User: How does this starting design, an 82-residue minibinder, sit on its target, a plasmid stabilization system protein from Bacteria candidate phyla?

Target: MELRFRESAVVDVRTFVTSYIEGFFELYSDTGIWSEDAILQNVFSNGEKLFRDLYDAIEMQLSGSRVLGRKKLDRGWYECRFRSGTRLIIVYYSEDKKARIRWIESMHIERKPIIF

Starting design: MSSDFREFFREERRKFRYLRSSLKEIRKLKKELKSGGGSSRLRRKLIAALLDFKERFQKSFPGKGDPRVVDYLEKEIKEVRS

Advisor: A short binder strand pairs with a target strand, with backbone hydrogen bonds from binder S3 and F5 to target F5 and L3. The binder's first helix lays F5, F8, F9 and F16 along a largely hydrophobic surface that includes target F5, F44, F51 and Y55. Its second helix and the following loop also touch target F44, and its third helix covers target F25 and L40. All structures and binding changes here are computed, reflecting how a prediction model rates each variant's interface, and none is measured.

User: What happens with the replacement F9K in the binder's first helix?

Advisor: It is predicted to bind worse. F9 packs against target F5, F51, L54, Y55 and I58, while the lysine candidate has no reliable pose. In this setting, a charged chain probably substitutes poorly for the ring.

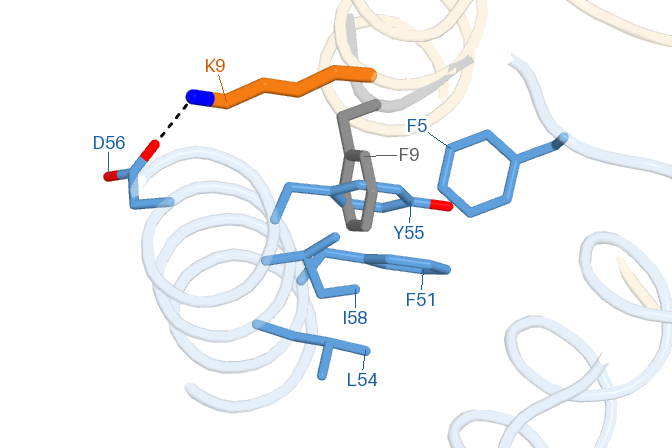
F9K is shown near target F5, F51 and Y55, with the old side chain gray, the new one orange and target residues blue. The close-ups each come from a single predicted structure, whose polar contacts are dashed; the text counts only contacts that most of the models share.

User: What about L19R with Y72N?

Advisor: Predicted binding is far weaker, and the placement becomes uncertain. L19 in the first helix rests on target F44, and Y72 in the third on target E36, D37 and L40. Both replacements give up nonpolar surface, so either could be responsible.

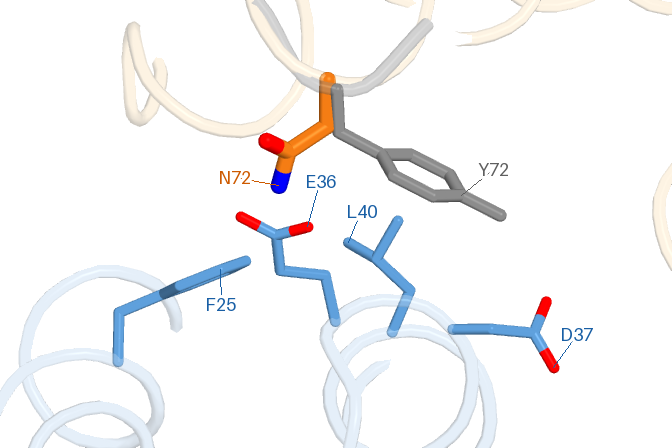
Y72N, laid onto the earlier design's pose, is shown with target F25, E36, D37 and L40.

User: How do D66N and R68K fare together?

Advisor: They rank about the same as the start. In the binder's loop, N66 packs on target E22, removing a clash of like charges. In the third helix, K68 keeps the contact with target F25, adds E26 and forms a salt bridge to D30. Losses elsewhere, including the backbone bond to target L3, may offset this. Neither replacement is kept.

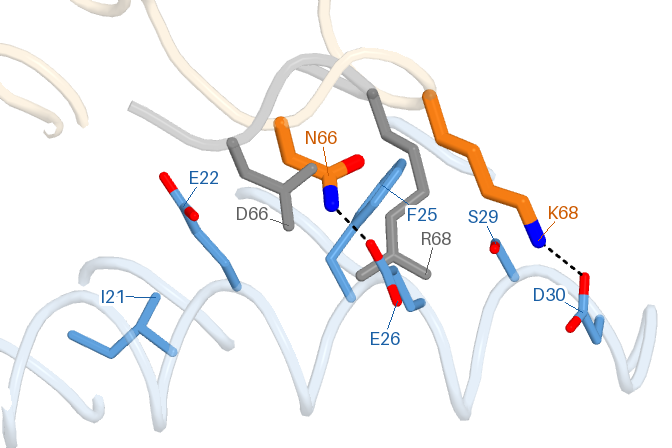
R68K and D66N are shown with target E22, F25, E26 and D30.

User: And F16V?

Advisor: It is a far poorer predicted binder. From the first helix, F16 spans target V17, F44, G47, E48 and F51. The target's glycine likely leaves a hollow that a ring can fill and a short valine cannot. No dependable pose emerges.

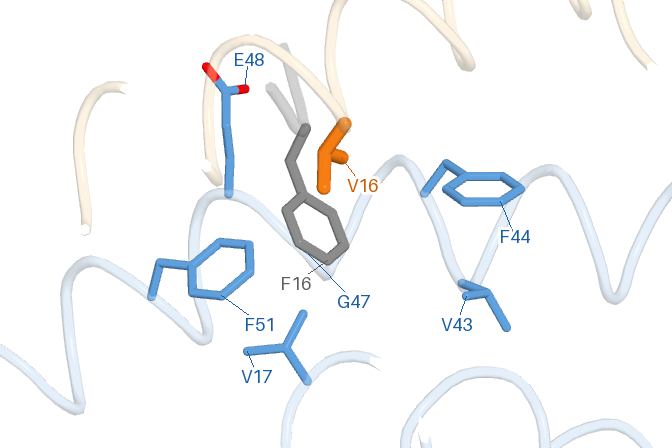
F16V is shown with target V17, F44, G47 and F51.

User: What do F57K and F61M do?

Advisor: The candidate ranks far worse. F57 in the second helix and F61 in the next loop both touch target F44, and F61 also reaches target V17 and I21. Losing both rings may undo this hydrophobic cluster, but the new arrangement is unclear and their effects cannot be separated.

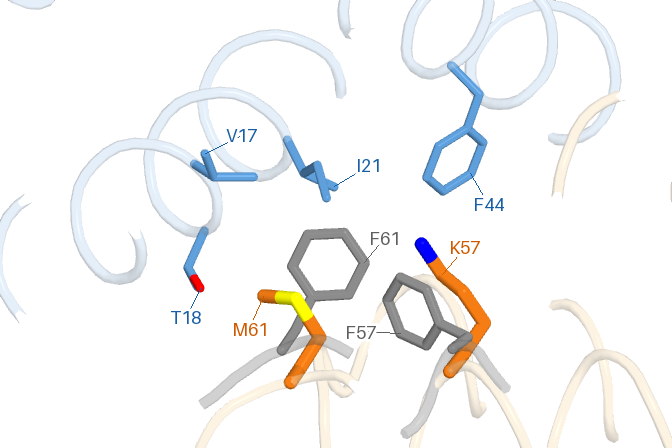
F61M and F57K, laid onto the earlier design's pose, are shown with target V17, I21 and F44.

User: What about R6H with F61L?

Advisor: Predicted binding is essentially unchanged, so the start remains the working design. H6 in the first helix keeps the packing on target Y55 and adds a hydrogen bond to it. L61 retains only target I21. A ring at 61 thus seems dispensable, which points tentatively to F57K as the previous candidate's problem.

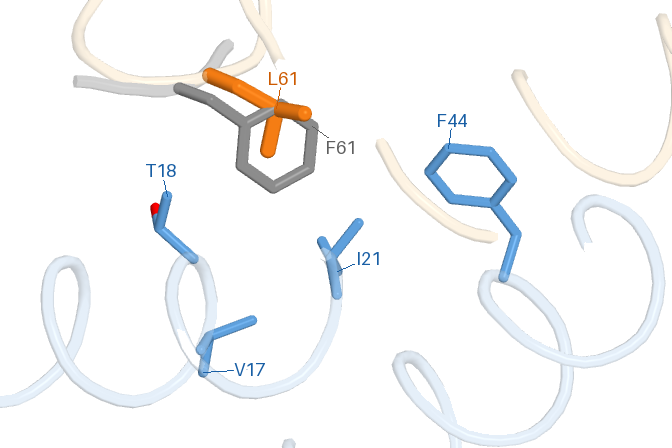
F61L is shown with target V17, T18, I21 and F44.

User: How does binder F5R fare?

Advisor: It is far inferior by the score, with no trustworthy placement. Binder F5 starts the first helix, bonds to the backbone of target L3 and packs among target L3, F5, Y55, I58, E59 and I104. A long, charged chain is probably hard to fit into that mostly nonpolar site.

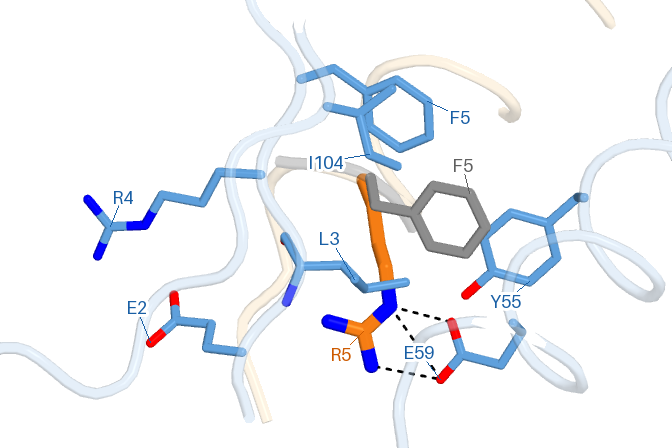
F5R is shown with target L3, F5, Y55 and I104.

User: And R68N?

Advisor: It ranks worse, and its pose is unsettled. R68 lies against target F25, as lysine does in the earlier pair. Asparagine may be too short for that, and it offers no positive charge to the acidic target residues nearby.

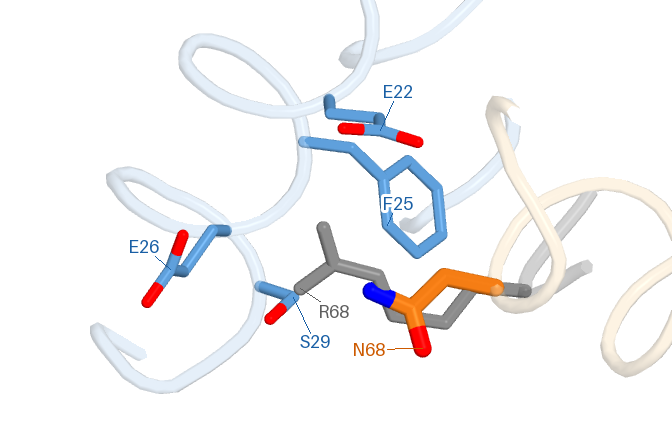
R68N is shown with target E22, F25 and E26.

User: What does R27S do?

Advisor: It ranks level with the working design and is not adopted. R27 in the first helix makes a salt bridge to target D37 and a hydrogen bond to target Q41, whereas serine hardly reaches either. These links apparently add little, perhaps because water competes for them.

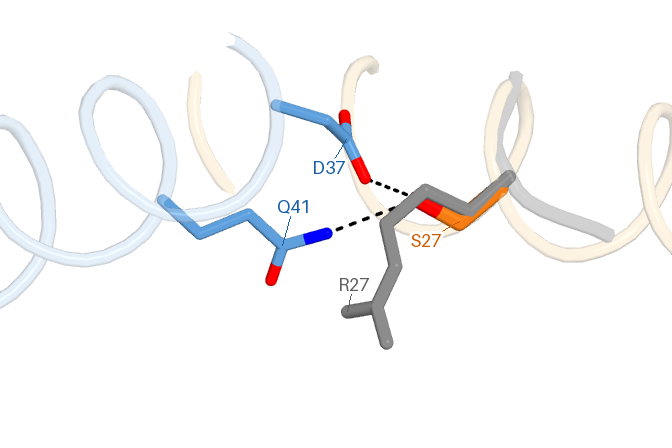
R27S is shown with target D37 and Q41.

User: What about V69A?

Advisor: Predicted binding is weaker. V69 in the third helix packs on target F25 and L40. Trimming it to a methyl group plausibly leaves a gap, though the candidate's pose is too uncertain to show one.

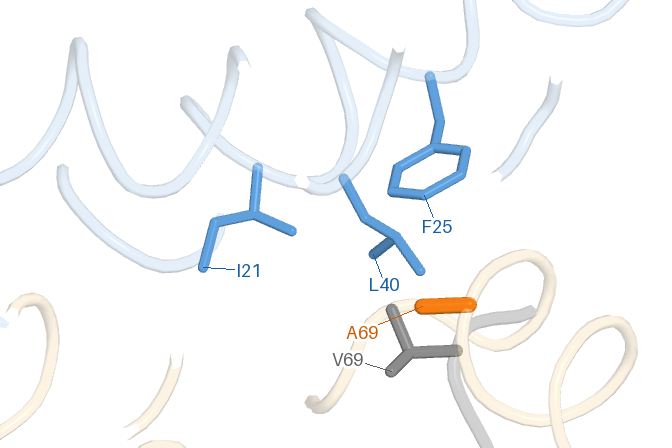
V69A is shown with target I21, F25 and L40.

User: And E12D with F16M?

Advisor: The pair is predicted to bind far worse, with no clear pose. E12 in the first helix forms a salt bridge with target R14 and packs on target F51, and aspartate has less reach. Methionine lacks the flat face of F16. This agrees with F16V, although either replacement could contribute.

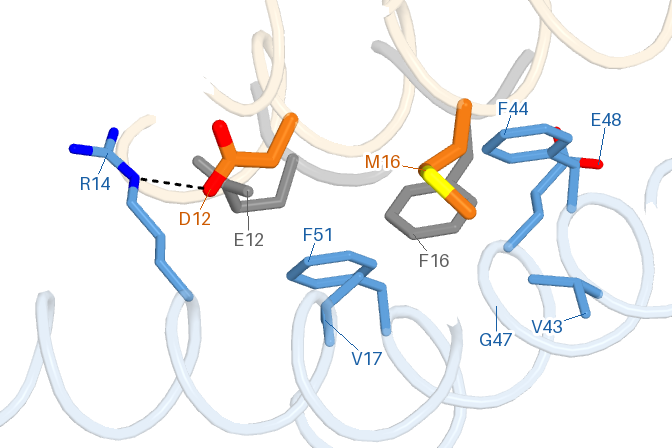
F16M and E12D are shown with target R14, F44 and F51.

User: How about binder F5W with R68Q?

Advisor: This is a poorer predicted binder, and it cannot be placed reliably. Tryptophan may crowd the site beside target L3 and Y55, while glutamine removes the positive charge from the side chain lying on target F25. Neither effect is isolated.

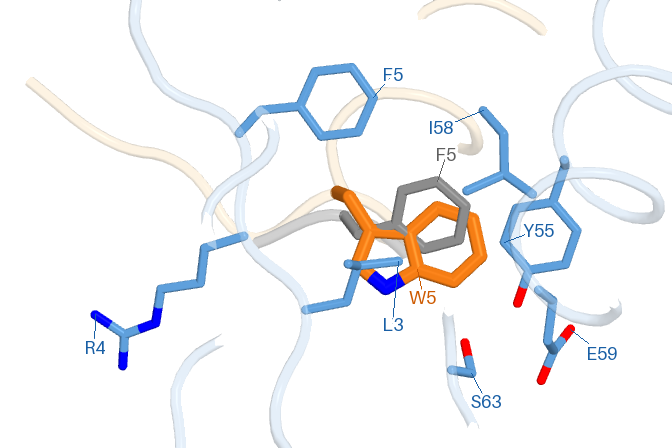
F5W is shown with target L3, F5, Y55 and I58.

User: What happens with D4T?

Advisor: It is inferior by the score. D4, in the binder's short strand, only grazes target L3, and the threonine candidate has no firm pose. The contacts do not explain the drop.

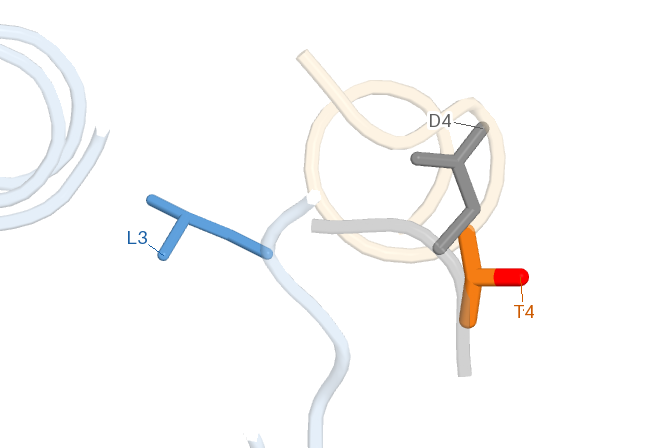
D4T is shown with target L3.

User: And F9T?

Advisor: It ranks far worse, with its placement in doubt. Threonine is probably too short to cover the patch around target F51 and Y55 that F9 occupies, and too short to find polar partners beyond it.

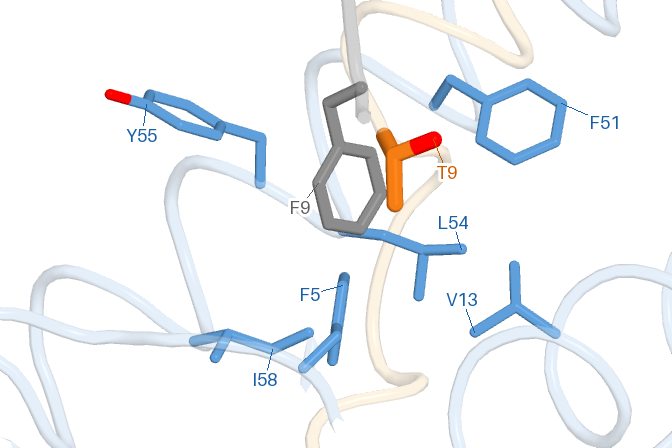
F9T, laid onto the earlier design's pose, is shown with target F5, F51, Y55 and I58.

User: What does P67S do?

Advisor: It is predicted to bind better and becomes the working design. P67, in the loop before the third helix, has no steady target contact, whereas serine hydrogen-bonds to target E22. The backbone of binder R68 now bonds to E22 too, and binder D66 is no longer close to it. Binder F16 and F57 gain target I21, while binder L23 and F61 lose target F44. The likely benefit is a loop that offers hydrogen-bond donors to the acid, which proline cannot do.

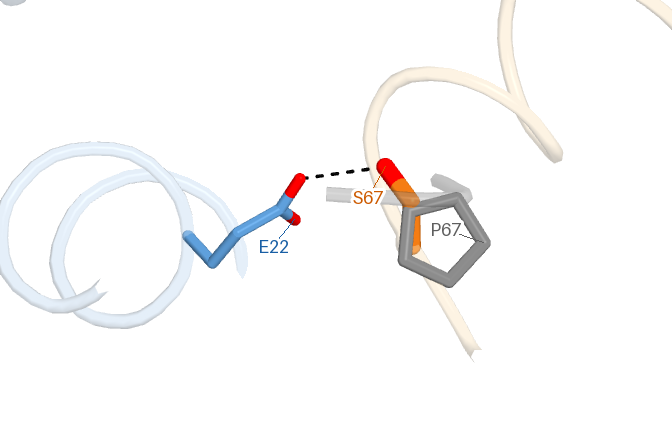
P67S is shown with target E22.

User: What about M1G with F5A in the binder?

Advisor: Predicted binding is stronger, and both are carried forward. M1 has no lasting contact, and G1 merely brushes target E7. A5 keeps the packing on target L3 and F5, gives up Y55, I58, E59 and I104, and restores the backbone bond to L3, which the P67S design lacks. Binder V69 also gains a backbone bond to target E22. A small residue may let the strands pair more easily than arginine or tryptophan does, but alanine's share of the gain is not isolated.

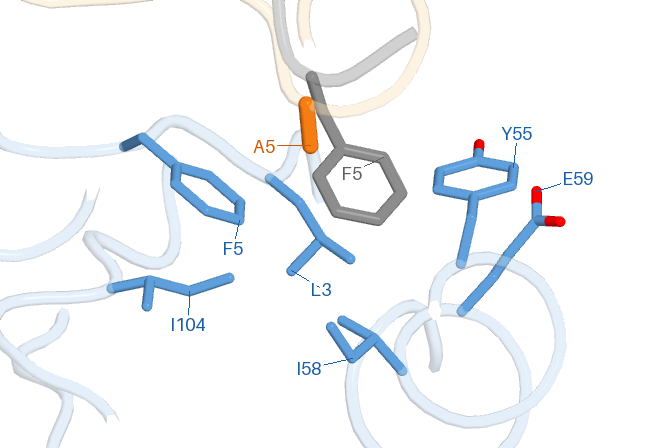
F5A is shown with target L3, F5, Y55 and I58.

User: How do F57A and Y72I fare?

Advisor: The candidate is far inferior by the score and lacks a credible pose. In the working design, F57 packs on target I21 and F44, while Y72 packs on target F25, E36 and L40 and hydrogen-bonds to D37. Alanine loses the bulk, and isoleucine the ring and hydroxyl. Both positions seem to matter, but each is only changed alongside another.

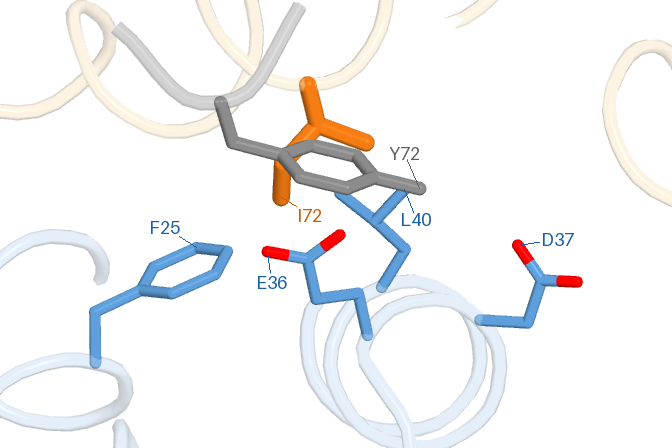
Y72I is shown with target F25, E36, D37 and L40.

User: What does F9K do in the current working design?

Advisor: Here it ranks better and is kept. K9 leaves most of the hydrophobic patch, lying along target Y55 and forming a salt bridge with target D56. Binder F8 picks up target F51, binder A5 gains packing and a backbone bond with Y55, and binder R13 loses its like-charge contact with target R52. The same replacement ranks worse in the starting design, so context matters. Perhaps the smaller residue at 5 lets the helix settle where lysine can reach D56, though M1G and P67S are also present.

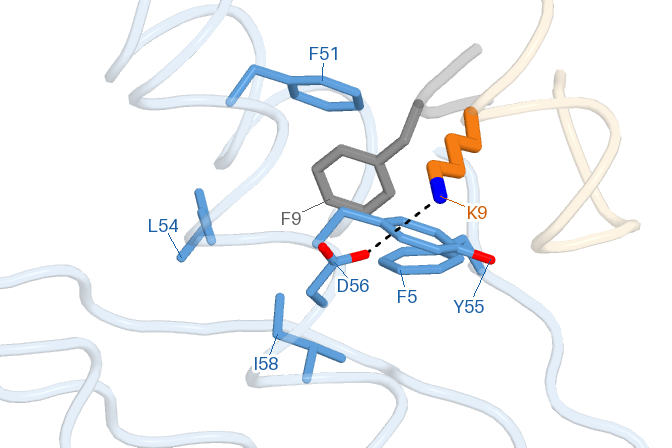
F9K is shown with target F51, Y55 and D56.

User: And R20I with F61L?

Advisor: The pair is a better predicted binder and becomes the working design. In the first helix, I20 trades a salt bridge with target E48 for packing on target F44 and E48. L61 gives up the ring's packing on target V17, T18, I21 and F44, and only skims T18 and E22. Binder R6 gains a backbone bond to target Y55. Nonpolar cover for F44 from I20 is a plausible cause, as F61L with R6H changes little, but neither replacement is tested alone.

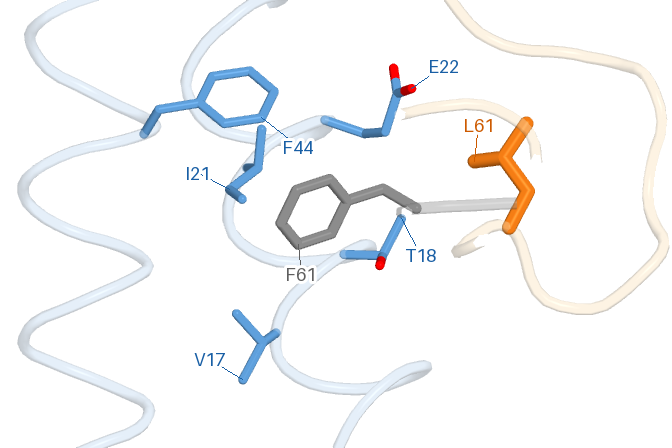
F61L is shown with target V17, T18, I21 and F44.

User: Which design is best overall, and what does this target want from a binder?

Advisor: The best carries M1G, F5A, F9K, R20I, F61L and P67S. It is predicted to bind far better than the start, with a confidently modelled interface.

Final design: GSSDAREFKREERRKFRYLISSLKEIRKLKKELKSGGGSSRLRRKLIAALLDFKERFQKSLPGKGDSRVVDYLEKEIKEVRS

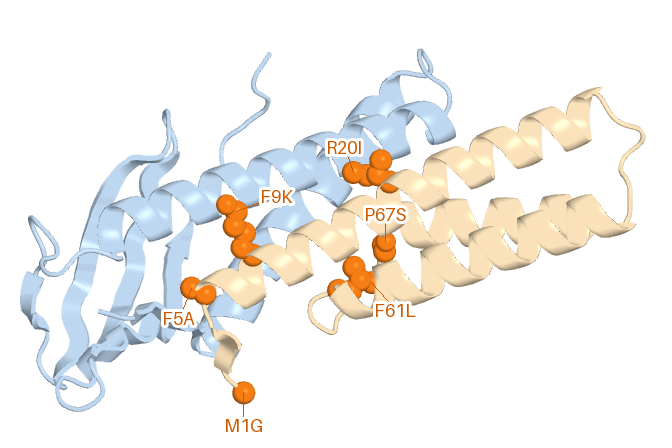
The whole final complex is shown with the target pale blue, the binder pale orange and side chains that differ from the start as orange spheres.

The predictions favor a hydrophobic core around target F44, covered by binder F16, L19, I20, L23, F53 and F57. The ring at 16 has the clearest support, and the evidence for a ring at 57 comes from paired replacements. At one end, they favor backbone pairing with target L3 and F5, with a small residue at binder 5, D4 retained and F8 on the nonpolar surface. Lysine at 9, reaching target D56, is favored only with the earlier gains in place.

At the other end, they favor hydrogen-bond donors for target E22 from binder S67 and the following backbone, a long positive side chain at 68, and V69 and probably Y72 against target F25 and L40. Binder positions 27 and 61 appear more tolerant. The predictions argue against arginine and possibly tryptophan at binder 5, threonine at 4 or 9, and shorter side chains such as valine at 16, asparagine at 68 or alanine at 69.